# Designing a minibinder against an HPr-rel-A system PqqD family protein from Ornithinimicrobium

Target sequence: MSGAGDAKEQTSTWQRDPAWGVADRPEEGDHGGRVYVAPLDTGIIHVLAGPAAVVCRGALAGHDVDAIREVAARELDVERDDVDPAAVRELLDELVSMGLLRRG

Starting binder: VSPARLAELFSDGSAIRRIAGASPEELRRQIESLDEDELEGIVELLDLIIASAGDSPVLIERREQFARALERAR

Folding the sequences together gives this model.
Amino acid sequence: MSGAGDAKEQTSTWQRDPAWGVADRPEEGDHGGRVYVAPLDTGIIHVLAGPAAVVCRGALAGHDVDAIREVAARELDVERDDVDPAAVRELLDELVSMGLLRRG
Amino acid sequence: VSPARLAELFSDGSAIRRIAGASPEELRRQIESLDEDELEGIVELLDLIIASAGDSPVLIERREQFARALERAR
Repeated sequence: MSGAGDAKEQTSTWQRDPAWGVADRPEEGDHGGRVYVAPLDTGIIHVLAGPAAVVCRGALAGHDVDAIREVAARELDVERDDVDPAAVRELLDELVSMGLLRRG
Repeated sequence: VSPARLAELFSDGSAIRRIAGASPEELRRQIESLDEDELEGIVELLDLIIASAGDSPVLIERREQFARALERAR
């Protein structure tokens, strides 16, 4: 799965920015677990839970939006069709805006 | 293990900042407000974060600050 070629394909996957560290705790909390992230330069820890944790985990695994929706459906115990791809993309854009993710 | 106090979050399904504003005074107040279990949990999280990202003097110093506080609490 490679998105090379145009802008839409270039933003179909994401990677962790190397200036951030990640601790994944999938067993914490209810559905989706928790993901803890911190930028190396400030050390401020952010906590992601629920849909944000699942979307972040999938992005770090190299999944595109459709693959993230499938994982989220399983981890959140909902149907894949109920996982809005626009909502997934909005969360991913927020994680990019934070600096945690790079477009891929 | 999931100390809920370590990871209180929600609203908009987004991240919660635990140690905001990394000024030395804000960090000291936050550390002073934590009990032994909370301090231990944060040290464990920092160890995992450091392992994922490699060496970071900021993260290592922060981990040591919490670890010293943990030793004082024990």

All structures and changes in binding described here are computational predictions, not experimental observations.

## Step 1: A20T

Problem: Binder loop residue A20 only grazes target I44. What does threonine do here?

Solution: A20T comes out far ahead of the starting design in the prediction and is carried forward. T20 rests against target I45 and hydrogen-bonds to its backbone. Binder I49 also reaches I45, while binder R62 loses its bond to target G43. Threonine probably suits this spot because it offers both a hydroxyl for the backbone and a methyl for nonpolar contact.

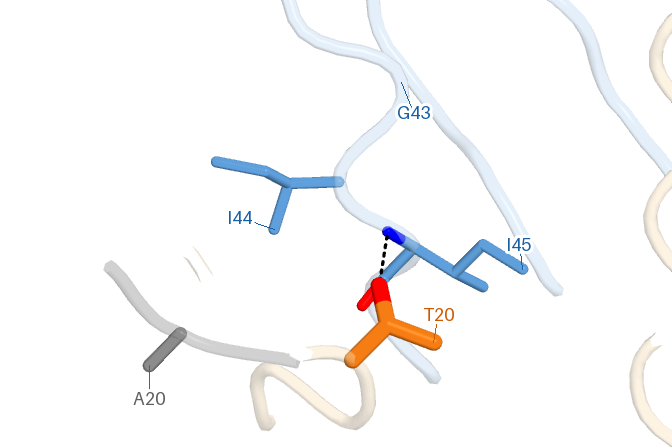
A20T near target G43, I44 and I45, with the old binder overlaid on the new pose, the old side chain gray, the new one orange and target residues blue. Each close-up shows one of several predicted models, with close polar atoms joined by dashes; the text counts only contacts that most of the models share.

## Step 2: L59W

Problem: In the binder's fourth helix, L59 lies against target L40 and G43. How does a much larger tryptophan compare?

Solution: It is predicted to be tolerated, and the best design so far keeps leucine. W59 hydrogen-bonds to the target's L40 backbone and touches T42, G43 and I45. However, binder T20 loses its hydrogen bond, and binder I19 leaves target Y36 and V47. Gains and losses may cancel.

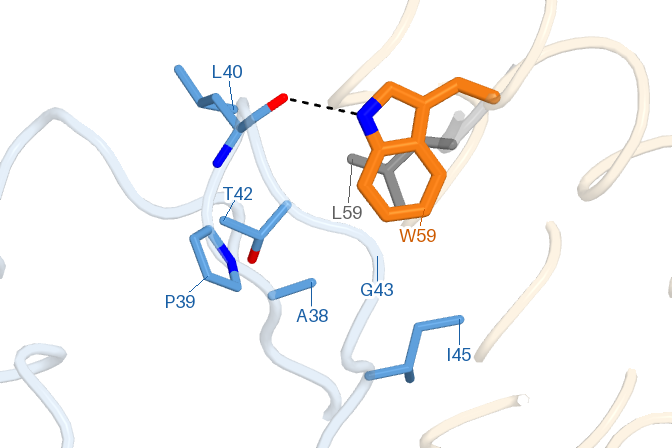
L59W, overlaid in the new pose, with target L40, T42, G43 and I45.

## Step 3: V1A/A53I

Problem: The binder's terminal V1 touches target V78, and its A53, in helix 3, touches target L40. What follows from shrinking the first and enlarging the second?

Solution: The pair is predicted to be severely damaging and is dropped. A1 still meets V78, while I53 keeps L40 and adds target G21 and V22. The contacts show no obvious loss. A branched side chain may crowd position 53, but neither substitution is tested alone.

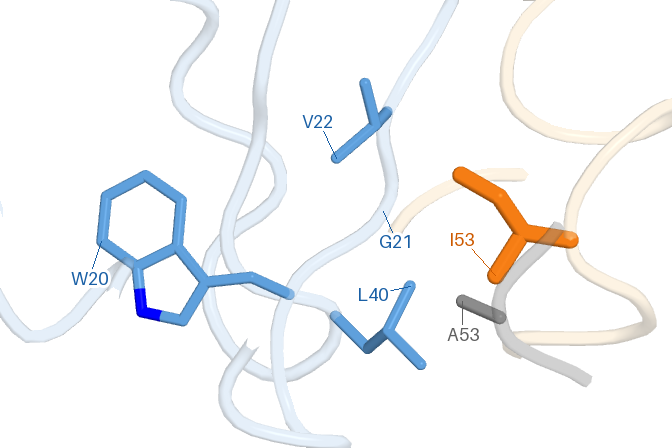
A53I beside target W20, G21, V22 and L40.

## Step 4: I19F/V58S

Problem: Binder loop residue I19 contacts target Y36, I45 and V47 and pairs with the I45 backbone. Binder V58, in helix 4, meets target D41 and T42. How do phenylalanine and serine fare?

Solution: They come out level in the prediction and are not kept. F19 preserves the old contacts and adds target H46. S58 still touches T42 and hydrogen-bonds to the D41 backbone, perhaps making up for its smaller nonpolar surface.

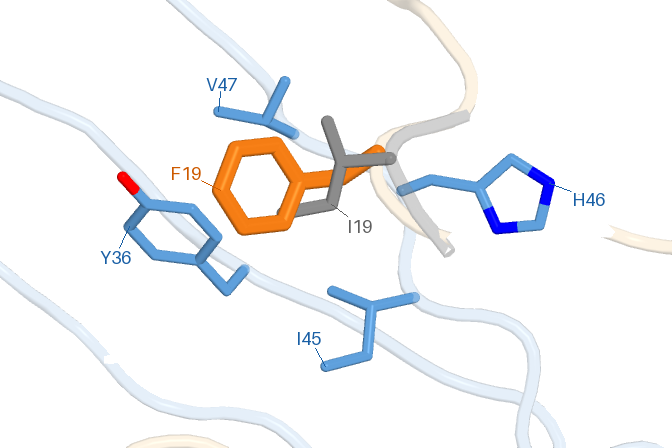
I19F among target Y36, I45, H46 and V47.

## Step 5: R17M

Problem: R17, in the binder's strand, leans on target V47 and shares a backbone hydrogen bond with it. What happens with uncharged methionine?

Solution: R17M is predicted to be tolerated, without benefit, so arginine stays. M17 loses the packing against V47 but retains the backbone bond, suggesting that the main chain matters more here than the charge.

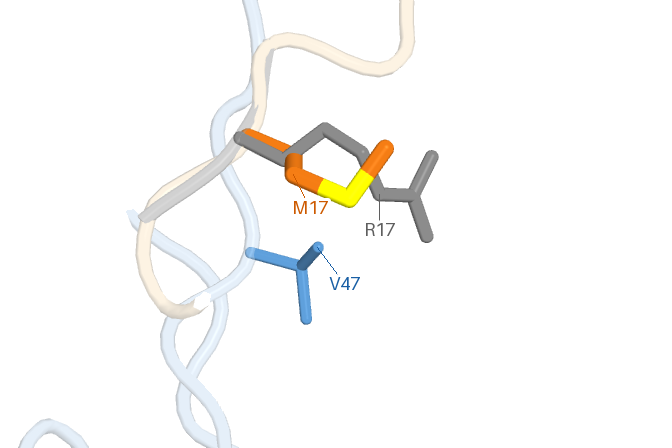
R17M next to target V47.

## Step 6: L45I/R62L

Problem: Binder L45, in helix 3, touches target Y36, while binder R62, in helix 4, hydrogen-bonds to the target's T42 backbone. What do isoleucine and leucine change?

Solution: The prediction puts this variant level with the best design so far, which stands. Binder I45 contacts target Y36 and I45. L62 cannot form arginine's hydrogen bond and instead lies against target G43. Either that bond contributes little or the new packing offsets it.

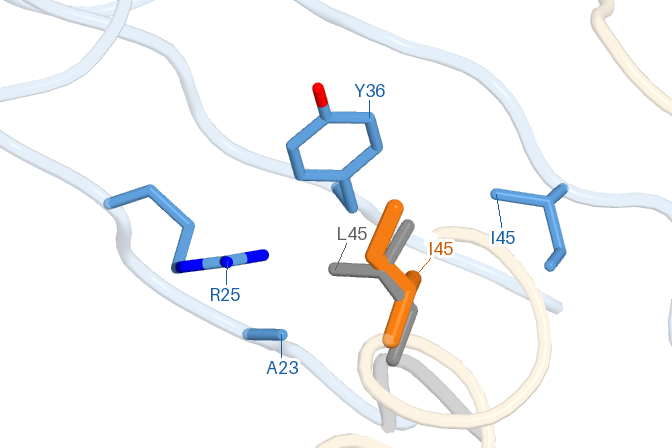
Binder L45I with target A23, R25, Y36 and I45.

## Step 7: F10L/T20A

Problem: F10, in the binder's first helix, contacts target P51, A87, V88 and L91. Binder T20 bonds to the target's I45 backbone. What if both become smaller?

Solution: The variant comes out far behind in the prediction and is discarded. L10 retains only P51 and A87. A20 touches I45 without a hydrogen bond, and binder R62 loses its bond to target T42. Step 1 points to the missing threonine as the likely cause, although F10L may contribute.

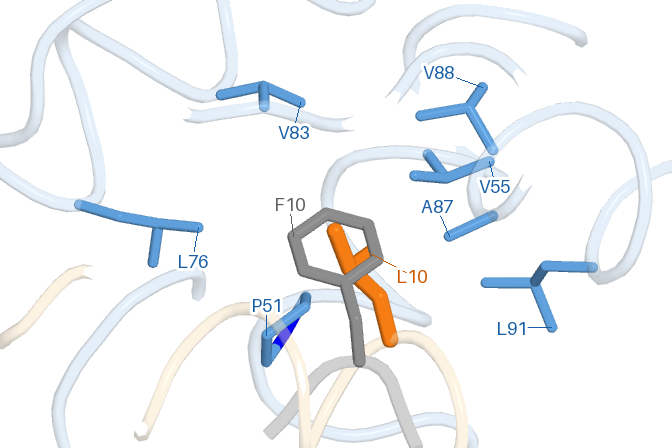
F10L near target P51, A87, V88 and L91.

## Step 8: V1T/R17Y

Problem: Binder V1 touches target V78, and binder R17 pairs with target V47. What is the effect of a polar threonine and an aromatic tyrosine?

Solution: Together they are predicted to be damaging, and neither is kept. Y17 maintains the V47 interactions, but T1 has no stable target contact, and binder F10 loses target L91. Reduced nonpolar contact is a plausible cause, though the substitutions cannot be separated.

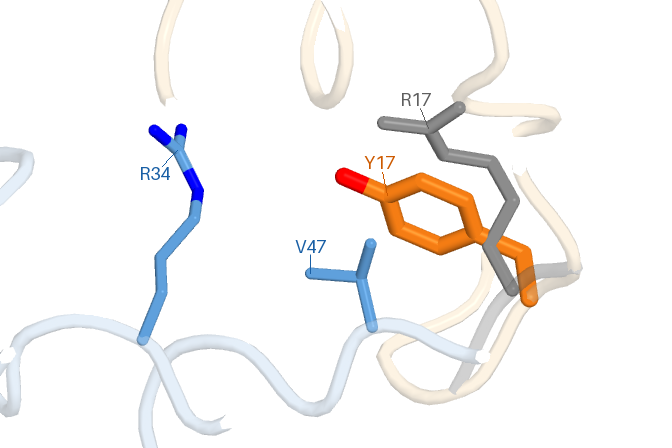
R17Y beside target R34 and V47.

## Step 9: A15G/R17N

Problem: Binder loop residue A15 and strand residue R17 form backbone hydrogen bonds with target A49 and V47, respectively. How do the smaller glycine and asparagine compare?

Solution: The pair is predicted to be tolerated but is not adopted. The backbone bonds survive, though N17 gives up the packing against V47. As in step 5, the pairing seems not to require arginine.

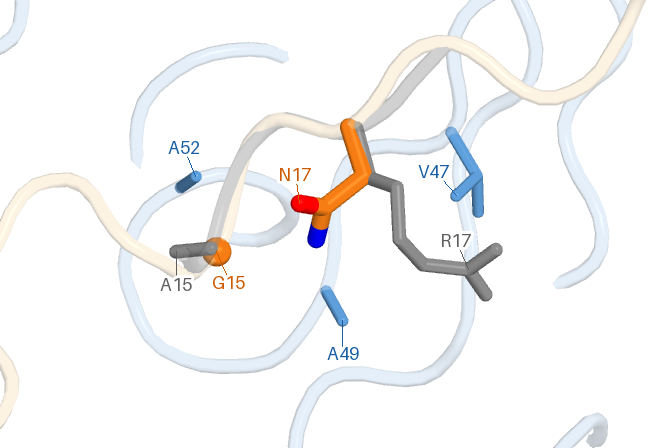
A15G/R17N with target V47, A49 and A52.

## Step 10: A15Y/L48M

Problem: Binder A15 pairs with the target's A49 backbone, and binder L48, in helix 3, touches target A23. What do tyrosine and methionine bring?

Solution: This combination is predicted to be advantageous and becomes the best design so far. Y15 keeps the A49 bond and M48 still meets A23, so the contacts do not explain the gain. A broader ring or a more flexible chain might fit better, but neither substitution can take the credit alone.

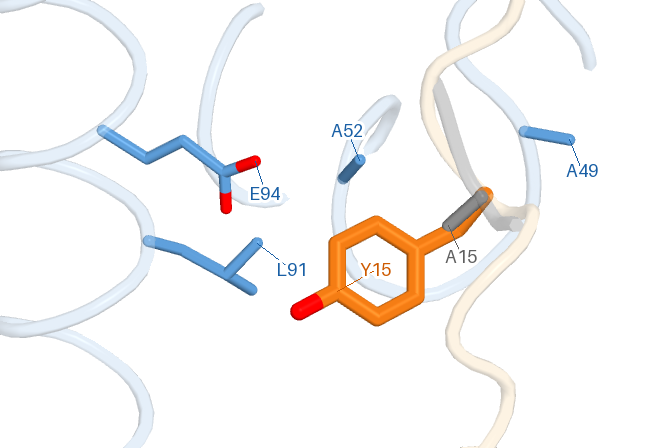
A15Y near target A49, A52, L91 and E94.

## Step 11: R18H

Problem: R18, in the binder's strand, rests against target I44. How does histidine perform there?

Solution: R18H comes out behind in the prediction, so arginine remains. H18 keeps I44 and adds target H46, which leaves the decline unexplained by contacts. Arginine's reach or positive charge may suit this acidic target better than a short, mostly neutral ring.

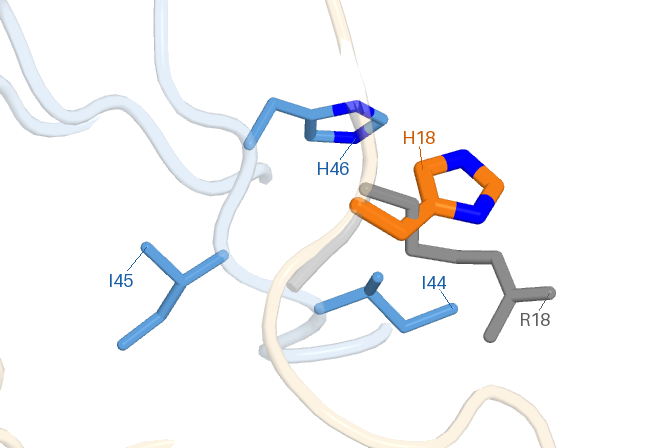
R18H alongside target I44, I45 and H46.

## Step 12: G41L/G54P

Problem: Neither binder G41, in helix 3, nor binder G54, in a loop, contacts the target consistently. What happens with leucine and proline?

Solution: The result is a tie in the prediction, and both glycines stay. L41 only brushes target R25 and E28, and P54 skims target P18 and L40. Although binder S52 gains a hydrogen bond to target R16, the substituted positions seem too peripheral to add much.

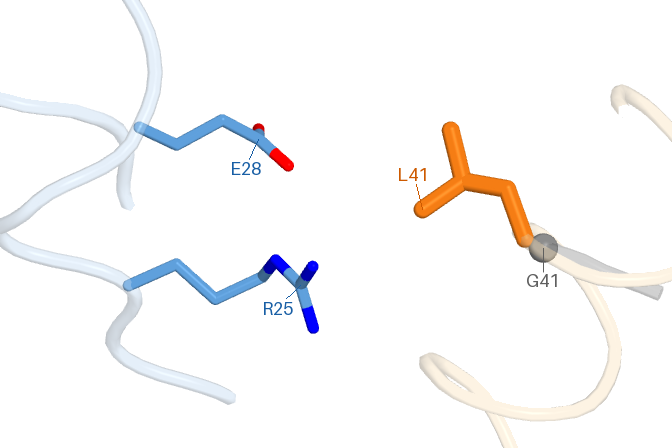
G41L near target R25 and E28.

## Step 13: I16T/L45I

Problem: Binder strand residue I16 nestles among target L48, A52, E94 and M98, while binder L45 meets target Y36. How do threonine and isoleucine fare?

Solution: The pair is predicted to be damaging and is set aside. T16 retains only target L48, whereas binder I45 touches target Y36 and I45. Since L45I was part of a tolerated pair in step 6, the likelier cause is placing a smaller, polar residue in the largely nonpolar site around position 16.

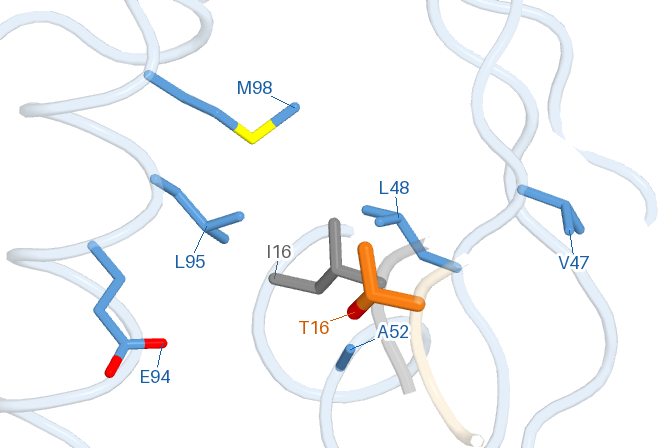
I16T with target L48, A52, E94, L95 and M98.

## Step 14: F10V

Problem: In the best design so far, binder F10 contacts target P51 and L76. What does replacing its ring with valine do?

Solution: F10V is predicted to be tolerated, though it is not retained. V10 only grazes target L91 and E94, while binder L6 picks up P51. That neighbor may compensate for the missing ring.

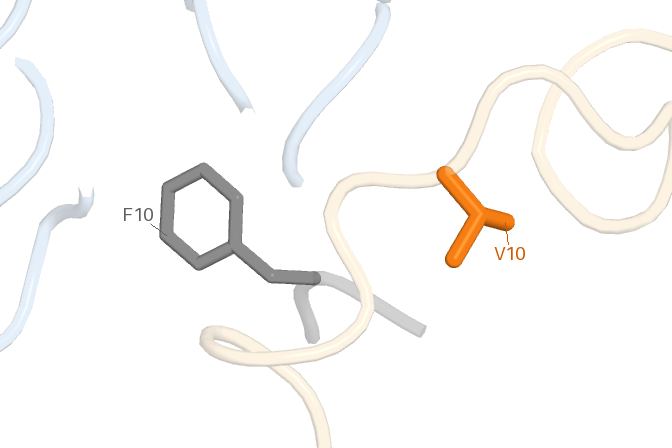
F10V, overlaid in the new pose, with no target residue close enough to draw.

## Step 15: F10L/I60E

Problem: Binder F10 touches target P51 and L76, while binder I60, in helix 4, has no lasting target contact. What comes of leucine and glutamate?

Solution: In the prediction they come out neither ahead nor behind, and are not kept. L10 meets target P51 and A87, binder I16 loses target A52, and E60 stays off the interface. Leucine appears adequate at position 10, supporting T20A as the main cause in step 7.

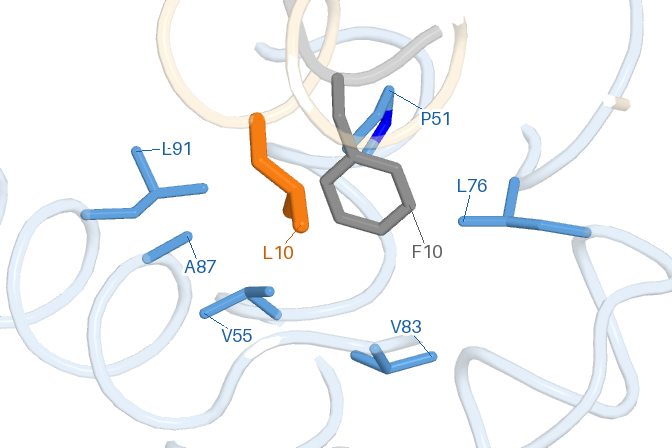
F10L beside target P51, L76, A87 and L91.

## Step 16: I19Y/M48E

Problem: Binder I19 lies across target Y36, I45 and V47, and binder M48 touches target A23. How do an aromatic ring and a negative charge compare?

Solution: This pair is predicted to be tolerated, leaving the best design so far unchanged. Y19 keeps the old contacts and adds target H46. E48 still touches A23 and forms a salt bridge with target R25, but binder E44 loses its own bridge to R25. Exchanging partners probably yields little net gain.

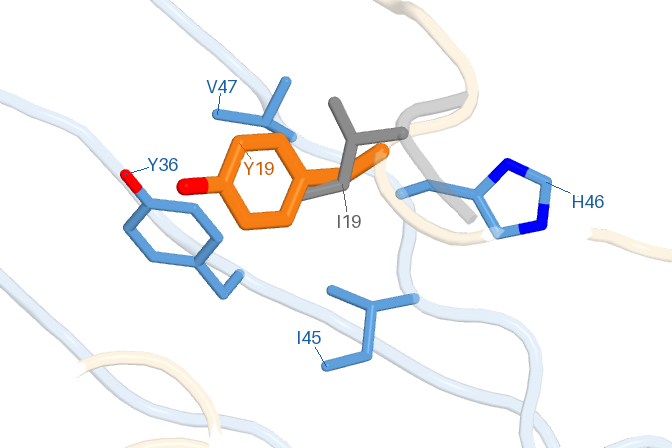
I19Y among target Y36, I45, H46 and V47.

## Step 17: V1P/F10L

Problem: Binder V1 meets target V78, and binder F10 meets target P51 and L76. What do proline and leucine do together?

Solution: They come out about even in the prediction and are not carried forward. P1 preserves the V78 contact, L10 touches target P51 and A87, and binder I16 again loses target A52. Both replacements are nonpolar, which may be enough here.

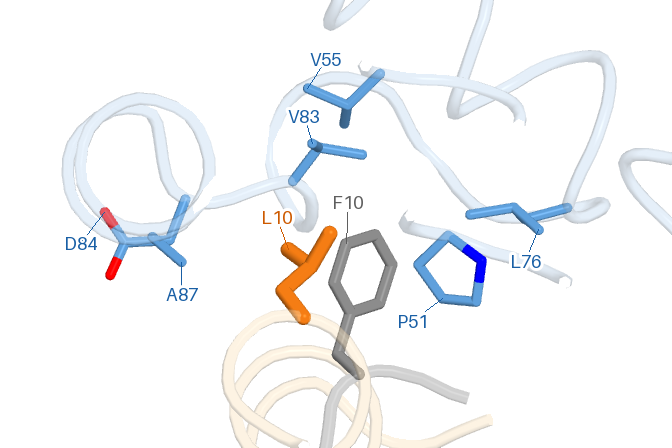
F10L near target P51, V55, L76 and A87.

## Step 18: L6V/E44I

Problem: Binder L6, in helix 1, contacts target V78 and D82. Binder E44, in helix 3, forms a salt bridge with target R25. What follows from valine and isoleucine?

Solution: The combination is predicted to be strongly damaging and is dropped. The binder adopts a different pose, in which V6 has no stable target contact and binder I44 lies against target Y36 and I45. Losing leucine's reach, the salt bridge or both may unsettle the original arrangement.

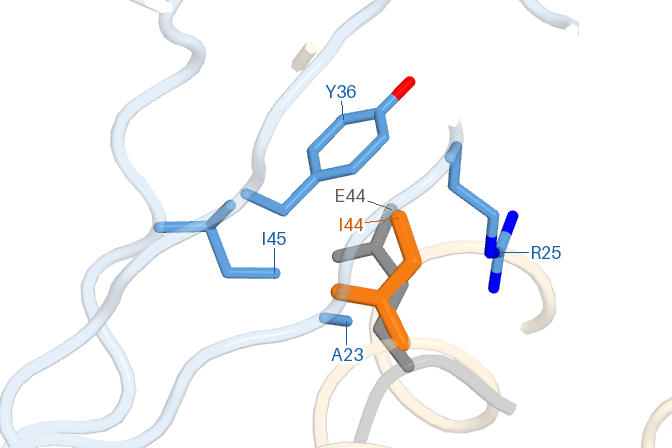
E44I, overlaid in the new pose, with target A23, R25, Y36 and I45.

## The final design and what the target wants

The best design overall carries A15Y/T20 in its loops and L48M in helix 3, with T20 coming from step 1. It comes out far ahead of the start in the prediction, with a confidently modelled interface.

Final binder: VSPARLAELFSDGSYIRRITGASPEELRRQIESLDEDELEGIVELLDMIIASAGDSPVLIERREQFARALERAR

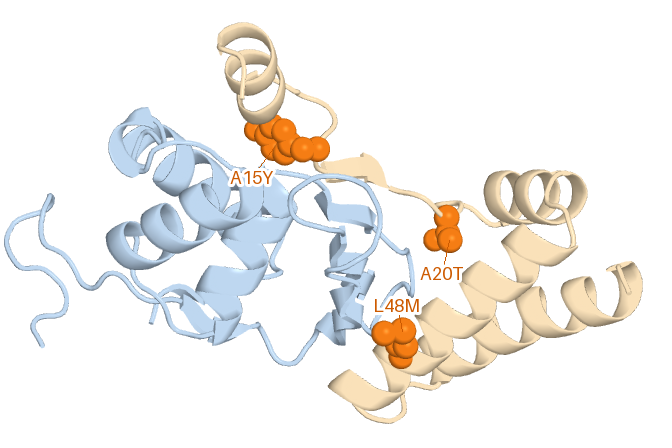
The final complex, with the target pale blue, the binder pale orange and side chains that differ from the start as orange spheres.

The predictions favor a binder whose residues 15 to 20 run along the backbone of target I45, V47 and A49. The clearest preference is threonine at binder position 20, for its hydrogen bond and packing. Position 16 appears to need a sizeable nonpolar side chain, position 18 prefers arginine to histidine, and position 19 accepts isoleucine or an aromatic ring. Binder Y15 and M48 are favored as a pair.

Binder helices 3 and 4 cover target A23, Y36, L40 and I45 with mostly nonpolar side chains, including L45, I49 and L59. Binder position 10 accepts smaller nonpolar residues, and position 17 accepts methionine or asparagine.

Less certainly, because the evidence comes from paired substitutions, the predictions favor keeping the binder's small A53, its L6, a nonpolar residue 1 and an acidic partner for target R25. They argue against removing the hydroxyl at position 20, making position 16 polar, or adding bulk merely to gain contacts.